# Reading a nanobody's interface with dodecin

Our target was dodecin from Clostridia: MDIEKHLIITGTSETSWKDAITKTITEASKTIDYISGIKILEQRAKIDGNKISEYFVDLDLTFLIDLNRKDDK

Our starting binder was this nanobody, numbered sequentially along its chain: QVQLVESGGGLVQAGGSLRLSCAASGFIFAIYDFGWYRQAPGKQRELVAAINFMGSTNYGDSVKGRFTISRGNAKNTVYLQMNSLSVEDTAVYYCARKEISDDGEFLESEVDYWGQGTQVTVSS

A model of the two together, with the target as the first chain:
Amino acid sequence: MDIEKHLIITGTSETSWKDAITKTITEASKTIDYISGIKILEQRAKIDGNKISEYFVDLDLTFLIDLNRKDDK
Amino acid sequence: QVQLVESGGGLVQAGGSLRLSCAASGFIFAIYDFGWYRQAPGKQRELVAAINFMGSTNYGDSVKGRFTISRGNAKNTVYLQMNSLSVEDTAVYYCARKEISDDGEFLESEVDYWGQGTQVTVSS
């Protein structure tokens, strides 16, 4: 039996929303084996001097966990 | 090494169905957008269907309503379900990968890896 778990995470980049998304998912992939879904909740930007100085993305990452305890076999 | 391996092609009668698979390896599947392209002899390669990293889809006009693209992130595989096939669907079908886009567009110029292709032949 699988349970769907959600991780709400904010990624940041000085370059772009694409970079914020990519780095965030890449980091999450180091600890989550099977991300089954990805949703962008919000894209935001910080403005300094009429320029975007930082990009923010809020993501909802979906993954499955197995309630039957994982064996070493 | 990046690989995209298509399978599921073959000969099918008009009105029939096929399901194509594109098995991906050598990269983080979840951070890419995928598409299916096809090329018939003597014709330009054309986008059939695309799916972005969030699962949002778009389709070429000639296949809309008949084909469904999906992705199985746990299996690192992209699928194309093809229903109501006609002889005009005969082509080599290619799996394509590109970096994610937050505007939902799948442009052929942005494809950075192509599969080898699988032949689909529809007989009348």

Every structure and every change in binding described here was predicted by computer, and none was measured at the bench.

## Trial 1: Ala30Leu and Met54Leu

We began with two replacements in the binder, Ala30Leu in CDR1 and Met54Leu in CDR2. Ala30 only grazed the target's Ile25 and Ile38, while Met54 lay against target strand residues Ile38, Lys39 and Ile40.

Honestly, the double mutant looked like an improvement in the prediction, and it became the running best. Leu30 nestled against the target's Ile25, Ile35 and Ile38, and Leu54 kept Ile38 and Ile40. The binder's Ile100 also picked up target Thr22. Leucine may have filled a hydrophobic space that alanine left open, though we could not divide the credit between the replacements.

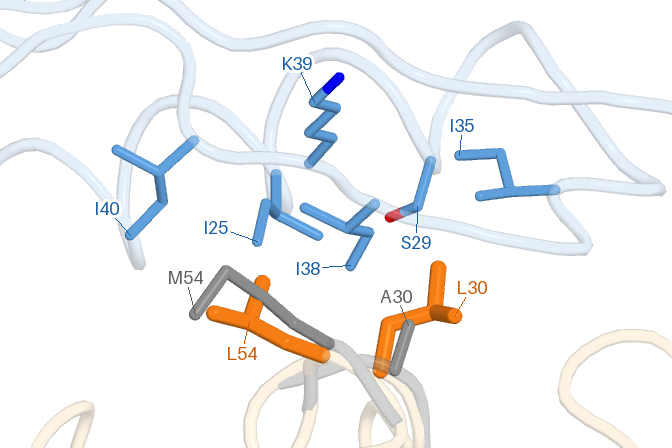
Ala30Leu and Met54Leu beside target Ile25, Ile35, Ile38 and Ile40, with old side chains gray, new ones orange and target residues blue. The close-ups each come from a single predicted structure, whose polar contacts are dashed; some don't hold up in repeat predictions, and the text doesn't count them.

## Trial 2: Ile28Asn and Glu99Gln

Next came Ile28Asn in CDR1 and Glu99Gln in CDR3. Ile28 rested on the target's Thr26, and Glu99 formed a salt bridge with its Lys18.

With both applied, predicted binding was presumably maintained, and the running best stood. Asn28 made a hydrogen bond to target Ser29, and Gln99 made one to Lys18. These polar contacts may have roughly repaid what was given up.

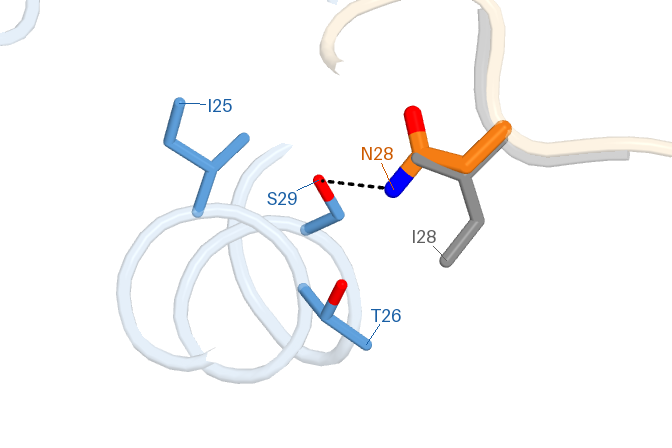
Ile28Asn beside target Ile25, Thr26 and Ser29.

## Trial 3: Asp102Ile

Farther along CDR3, Asp102Ile changed a residue that had no lasting contact with the target.

Under this replacement, the interface was predicted to become stronger, so we carried it forward. Ile102 settled against Trp17 and Ile21 on the target's helix. The likely reason was that a branched hydrocarbon could cover this nonpolar patch, whereas a charged aspartate preferred water.

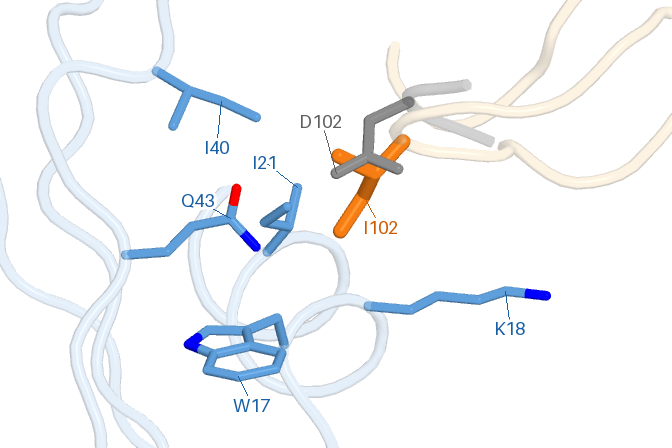
Asp102Ile beside target Trp17, Ile21 and Gln43.

## Trial 4: Ile31Ser

Back in CDR1, Ile31Ser replaced an isoleucine that leaned on the target helix at Thr22 and Ile25.

The replacement appeared severely detrimental to predicted binding and was dropped. The nanobody could no longer be placed reliably on the target, so we had no new contacts to read. Serine was probably too small and polar to cover that part of the helix.

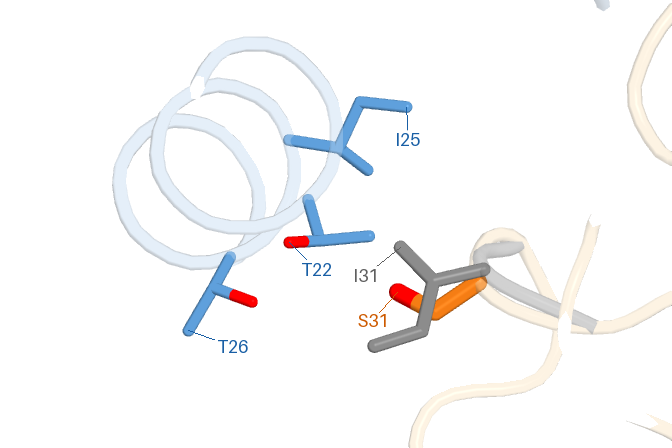
Ile31Ser, laid onto the earlier design's pose, near target Thr22, Ile25 and Thr26.

## Trial 5: Phe53Val

Phe53Val took us to CDR2, where the phenylalanine ring spanned the target's helix at Ile21 and its strand at Ile38.

Where this replacement was made, the binder's computed affinity slipped a long way, and we kept Phe53. No dependable binding arrangement emerged. Valine was still hydrophobic, but it presumably lacked the reach to bridge helix and strand.

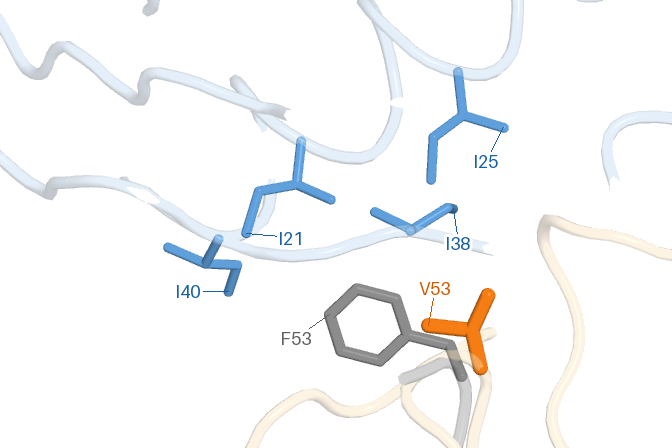
Phe53Val among target Ile21, Ile25, Ile38 and Ile40.

## Trial 6: Leu30Ile and Ile100Met

Here Leu30Ile came with Ile100Met in CDR3. Leu30 touched the target's Ile25, Ile35 and Ile38, and Ile100 touched its Lys18, Ile21 and Thr22.

With the pair in place, modelled binding fell sharply, and neither was kept. Ile30 did not reach target Ile38, and both Met100 and the binder's Ile31 lost target Thr22. Since the new side chains were also nonpolar, the trouble probably lay in their shape, at either position or both.

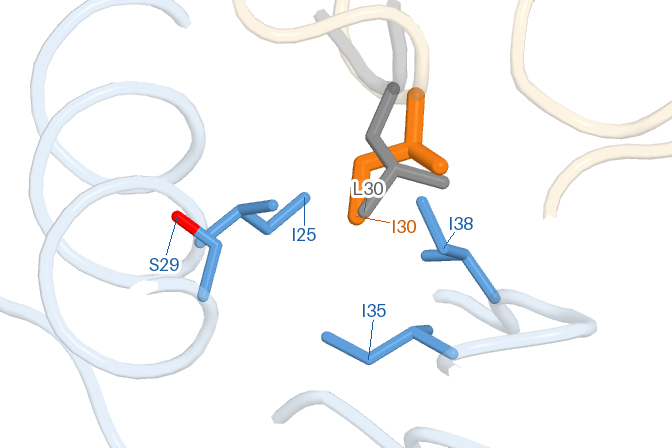
Leu30Ile beside target Ile25, Ile35 and Ile38.

## Trial 7: Ile28Pro and Leu54Tyr

This trial combined Ile28Pro with Leu54Tyr. Ile28 sat on the target's Thr26, and Leu54 on its Ile38 and Ile40.

Honestly, this mutant looked like a step backward in the prediction, so the running best stayed. Pro28 had no stable contact with the target. Tyr54 kept the partners leucine had, and the binder's Phe53 gained target Ile40. Lost packing at position 28, or proline's constraint on the loop, could explain the result, but the bulky tyrosine could also have contributed.

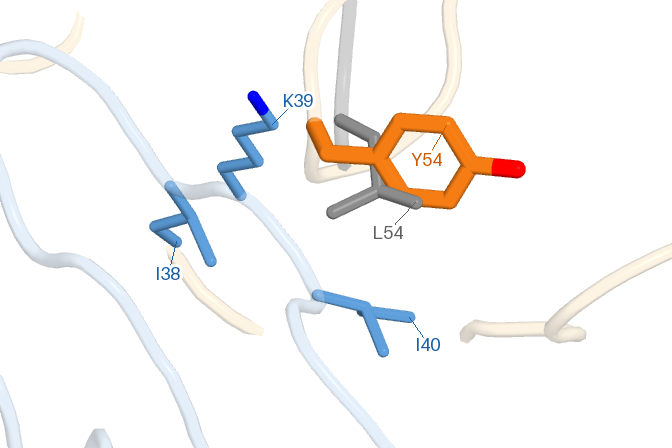
Leu54Tyr beside target Ile38, Lys39 and Ile40.

## Trial 8: Ile28Gln

Then Ile28Gln came on its own, again replacing the side chain that met the target's Thr26.

With it applied, expected binding was greatly reduced, and Ile28 remained. The prediction gave no trustworthy placement of the binder. Asparagine had been tolerated here alongside Glu99Gln, so polarity alone was a poor explanation. Glutamine's extra length may have mattered, but the contacts did not account for so large a loss.

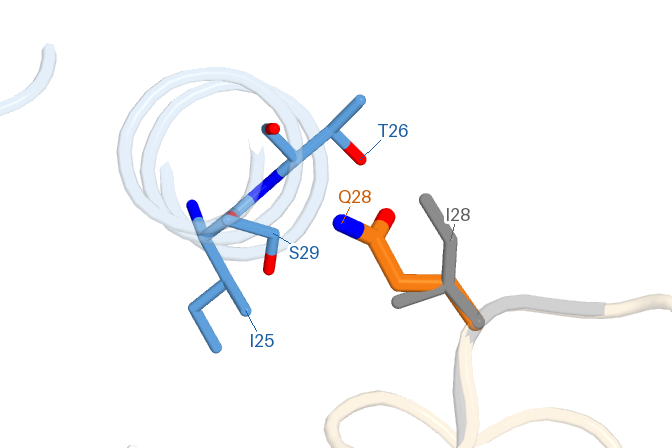
Ile28Gln, laid onto the earlier design's pose, near target Ile25, Thr26 and Ser29.

## Trial 9: Ile31His and Glu99Trp

Ile31His and Glu99Trp both faced the target's helix, where Ile31 covered Thr22 and Ile25 and Glu99 paired with the charge of Lys18.

Under these replacements, the interface was predicted to become much weaker, and we set them aside. The modelled complex was too uncertain to supply contacts. Either ring might have crowded the helix, and tryptophan could not have kept the salt bridge.

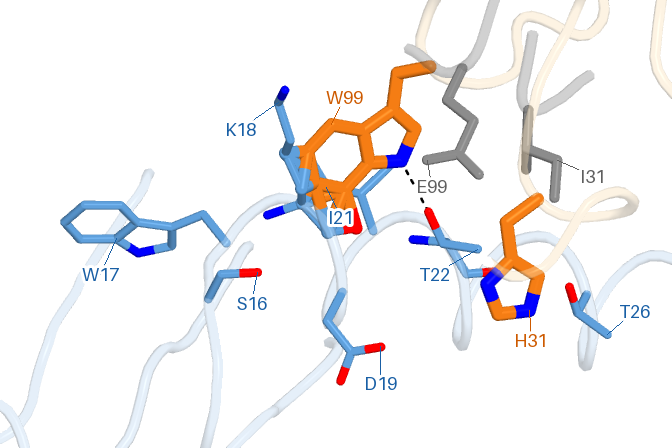
Ile31His and Glu99Trp near target Trp17, Lys18, Ile21, Thr22 and Thr26.

## Trial 10: Ile100Phe and Ile102Asp

Within CDR3, we next had Ile100Phe and Ile102Asp. Ile100 lay against the target's Lys18, Ile21 and Thr22, and Ile102 against its Trp17 and Ile21.

The combination appeared detrimental to computed binding and was not kept. Phe100 still touched target Lys18 and Ile21 and added a backbone hydrogen bond with Lys18, but it lost Thr22. Asp102 made no steady contact. Undoing the gain of trial 3 probably explained at least part of the decline, which left phenylalanine's own effect unclear.

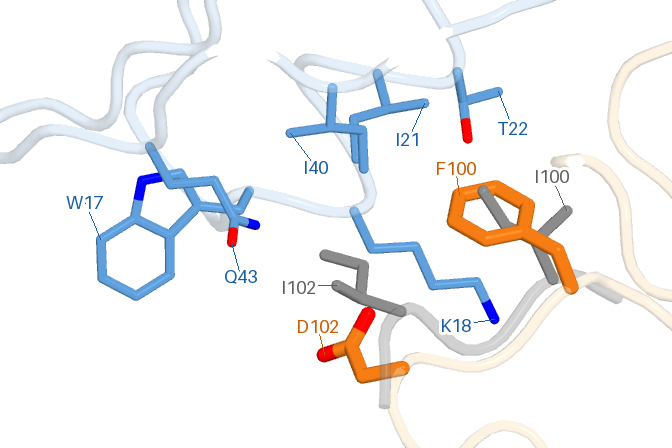
Ile100Phe and Ile102Asp beside target Trp17, Lys18, Ile21 and Thr22.

## Trial 11: Leu54Lys and Ile100Glu

Leu54Lys and Ile100Glu each introduced a charge. Leu54 had covered the target's Ile38 and Ile40, and Ile100 its Lys18, Ile21 and Thr22.

Where these replacements were made, predicted affinity dropped steeply, and the running best held. No convincing bound arrangement was found. We might have imagined glutamate pairing with target Lys18, but both charges would have been near target isoleucines, where shedding their water was probably costly.

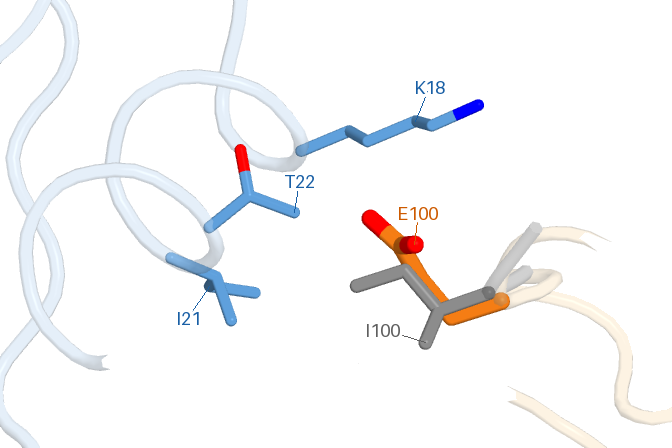
Ile100Glu, laid onto the earlier design's pose, near target Lys18, Ile21 and Thr22.

## Trial 12: Leu30Phe

Leu30Phe enlarged the side chain that sat among the target's Ile25, Ile35 and Ile38.

With phenylalanine in place, modelled binding fell far below that of the running best, so Leu30 stayed. The binder's position on the target became uncertain. A plausible reading was that this space had room for leucine but not for a broad, rigid ring.

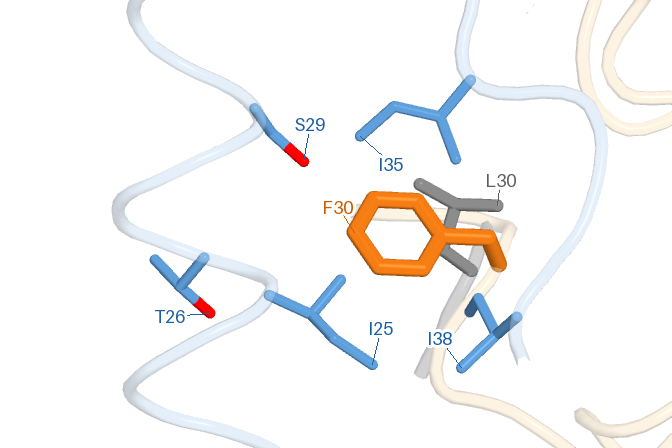
Leu30Phe, laid onto the earlier design's pose, near target Ile25, Ile35 and Ile38.

## Trial 13: Leu54Thr and Gly55Gln

Leu54Thr and Gly55Gln changed neighbours in CDR2. Leu54 rested on the target's Ile38 and Ile40, while Gly55 had no regular partner there.

Honestly, this mutant looked like an improvement in predicted binding, and it became the running best. Thr54 kept target Ile38, the binder's Phe53 took over Ile40, and Gln55 formed a hydrogen bond to the backbone of target Ser36. That bond may have secured the loop against the strand, though the rearranged packing could also have helped.

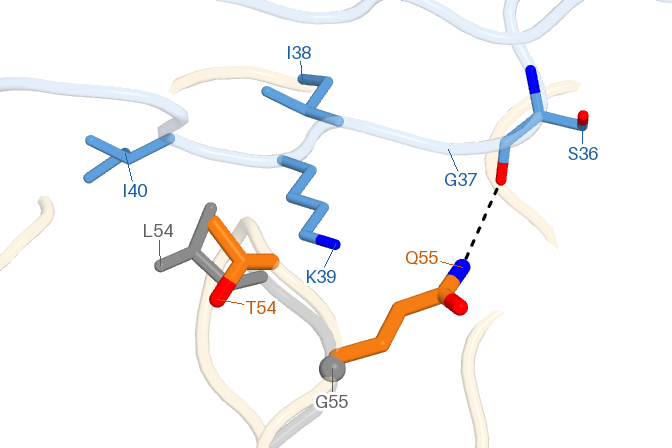
Leu54Thr and Gly55Gln along the target strand from Ser36 to Ile40.

## Trial 14: Phe53Leu

Phe53Leu brought us back to the ring, which by now touched the target's Ile21, Ile25, Ile38 and Ile40.

With this replacement applied, binding was predicted to be reduced, and we retained Phe53. Leu53 only brushed target Ile21, Ile25 and Ile38, although the binder's Thr54 picked up Ile40. Together with the valine result, this suggested that smaller aliphatic side chains could not fill the ring's place.

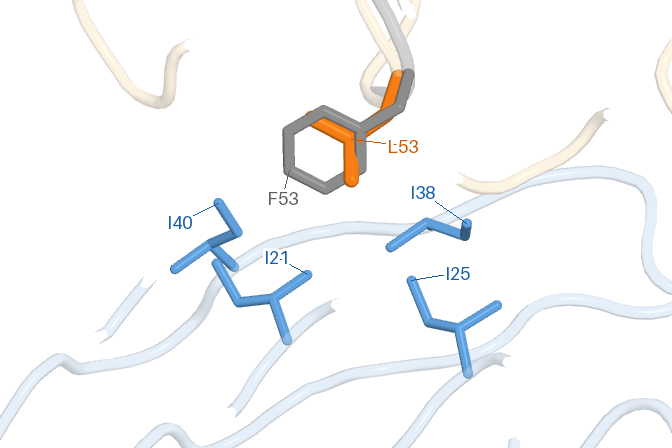
Phe53Leu among target Ile21, Ile25, Ile38 and Ile40.

## Trial 15: Ile31Thr and Ile100His

Ile31Thr was paired with Ile100His. At this point Ile31 contacted the target's Thr22 and Ile25, and Ile100 its Lys18 and Ile21.

The pair appeared highly detrimental to predicted binding and was discarded. It gave no reliable complex to inspect. Both replacements put polar groups where hydrocarbon had met the helix, which was a likely cause, although we could not tell which mattered more.

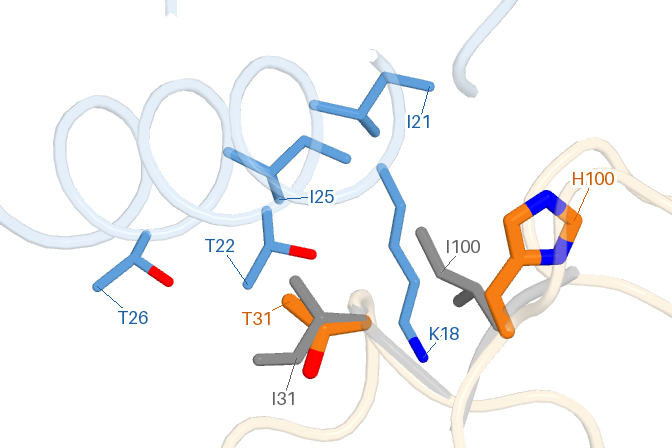
Ile31Thr and Ile100His, laid onto the earlier design's pose, near target Lys18, Ile21, Thr22 and Ile25.

## Trial 16: Ile31Val

Ile31Val took a single carbon from the side chain lying on the target's Thr22 and Ile25.

Where this replacement was made, computed affinity was essentially preserved, and the running best kept Ile31. Val31 touched the same target residues. Being nonpolar and branched near the backbone, like isoleucine, it apparently offered the helix much the same surface.

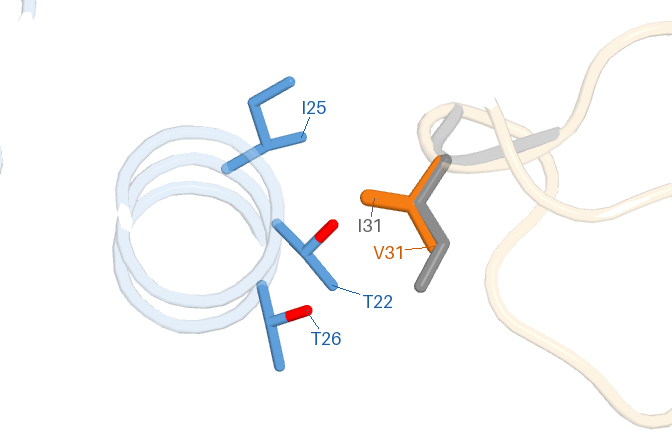
Ile31Val beside target Thr22, Ile25 and Thr26.

## Trial 17: Ile31Met and Gln55His

Ile31Met came with Gln55His. Ile31 sat against the target's Thr22 and Ile25, and Gln55 held its hydrogen bond to the target backbone at Ser36.

With both in place, predicted binding fell heavily, and neither was carried forward. Met31 kept isoleucine's partners, but His55 lost the hydrogen bond and merely skimmed Ser36. The binder's Ile28 also lost target Thr26, and its Phe53 lost target Ile25. The missing bond, a shift caused by the longer methionine, or both could have been responsible.

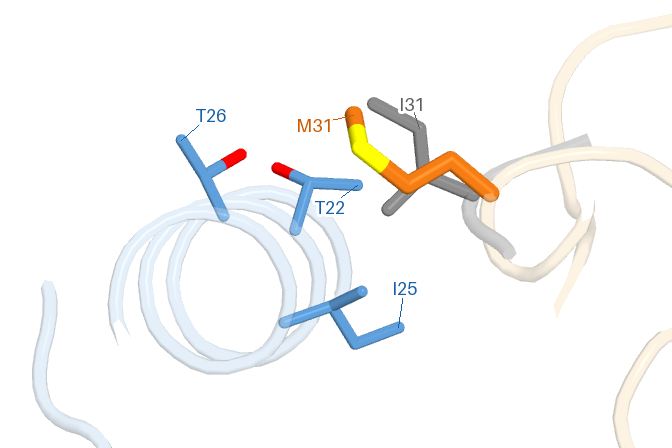
Ile31Met beside target Thr22, Ile25 and Thr26.

## What this target wanted from a binder

The best design overall came from trial 13. It carried Ala30Leu, Met54Thr, Gly55Gln and Asp102Ile, had a confidently modelled interface, and was predicted to bind far better than the start.

Its sequence was: QVQLVESGGGLVQAGGSLRLSCAASGFIFLIYDFGWYRQAPGKQRELVAAINFTQSTNYGDSVKGRFTISRGNAKNTVYLQMNSLSVEDTAVYYCARKEISIDGEFLESEVDYWGQGTQVTVSS

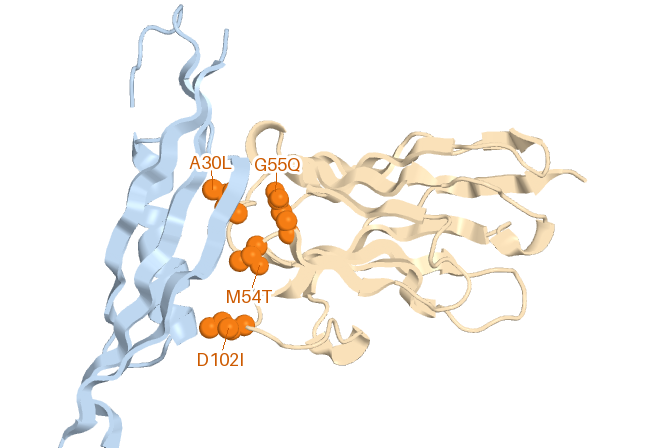
The whole final complex, with the target pale blue, the binder pale orange and the side chains that differ from the start as orange spheres.

So what did the predictions favor? Mostly, they favored well-fitted hydrophobic side chains across the target's helix and strand. That meant leucine at binder position 30, among target Ile25, Ile35 and Ile38, and phenylalanine at 53, spanning target Ile21, Ile25, Ile38 and Ile40. Along the helix, they favored isoleucine or valine at binder position 31 and isoleucine at 28, 100 and 102, the last reaching target Trp17, Ile21 and, on the strand, Gln43.

Around that core, the favored design used polar contacts. Its Gln55 and framework Asn73 bonded to the backbone of target Ser36, with framework Ala74 resting nearby on target Tyr34. Thr54 was favored together with Gln55 but was never tested alone. Glu99 paired with target Lys18, although a variant with glutamine there held level.

The predictions argued against shrinking the binder's Phe53, putting phenylalanine at 30, serine at 31 or glutamine at 28, and returning aspartate to 102. Less directly, the paired replacements warned against charges at 54 and 100, and against assuming that one hydrophobic side chain could stand in for another of a different shape.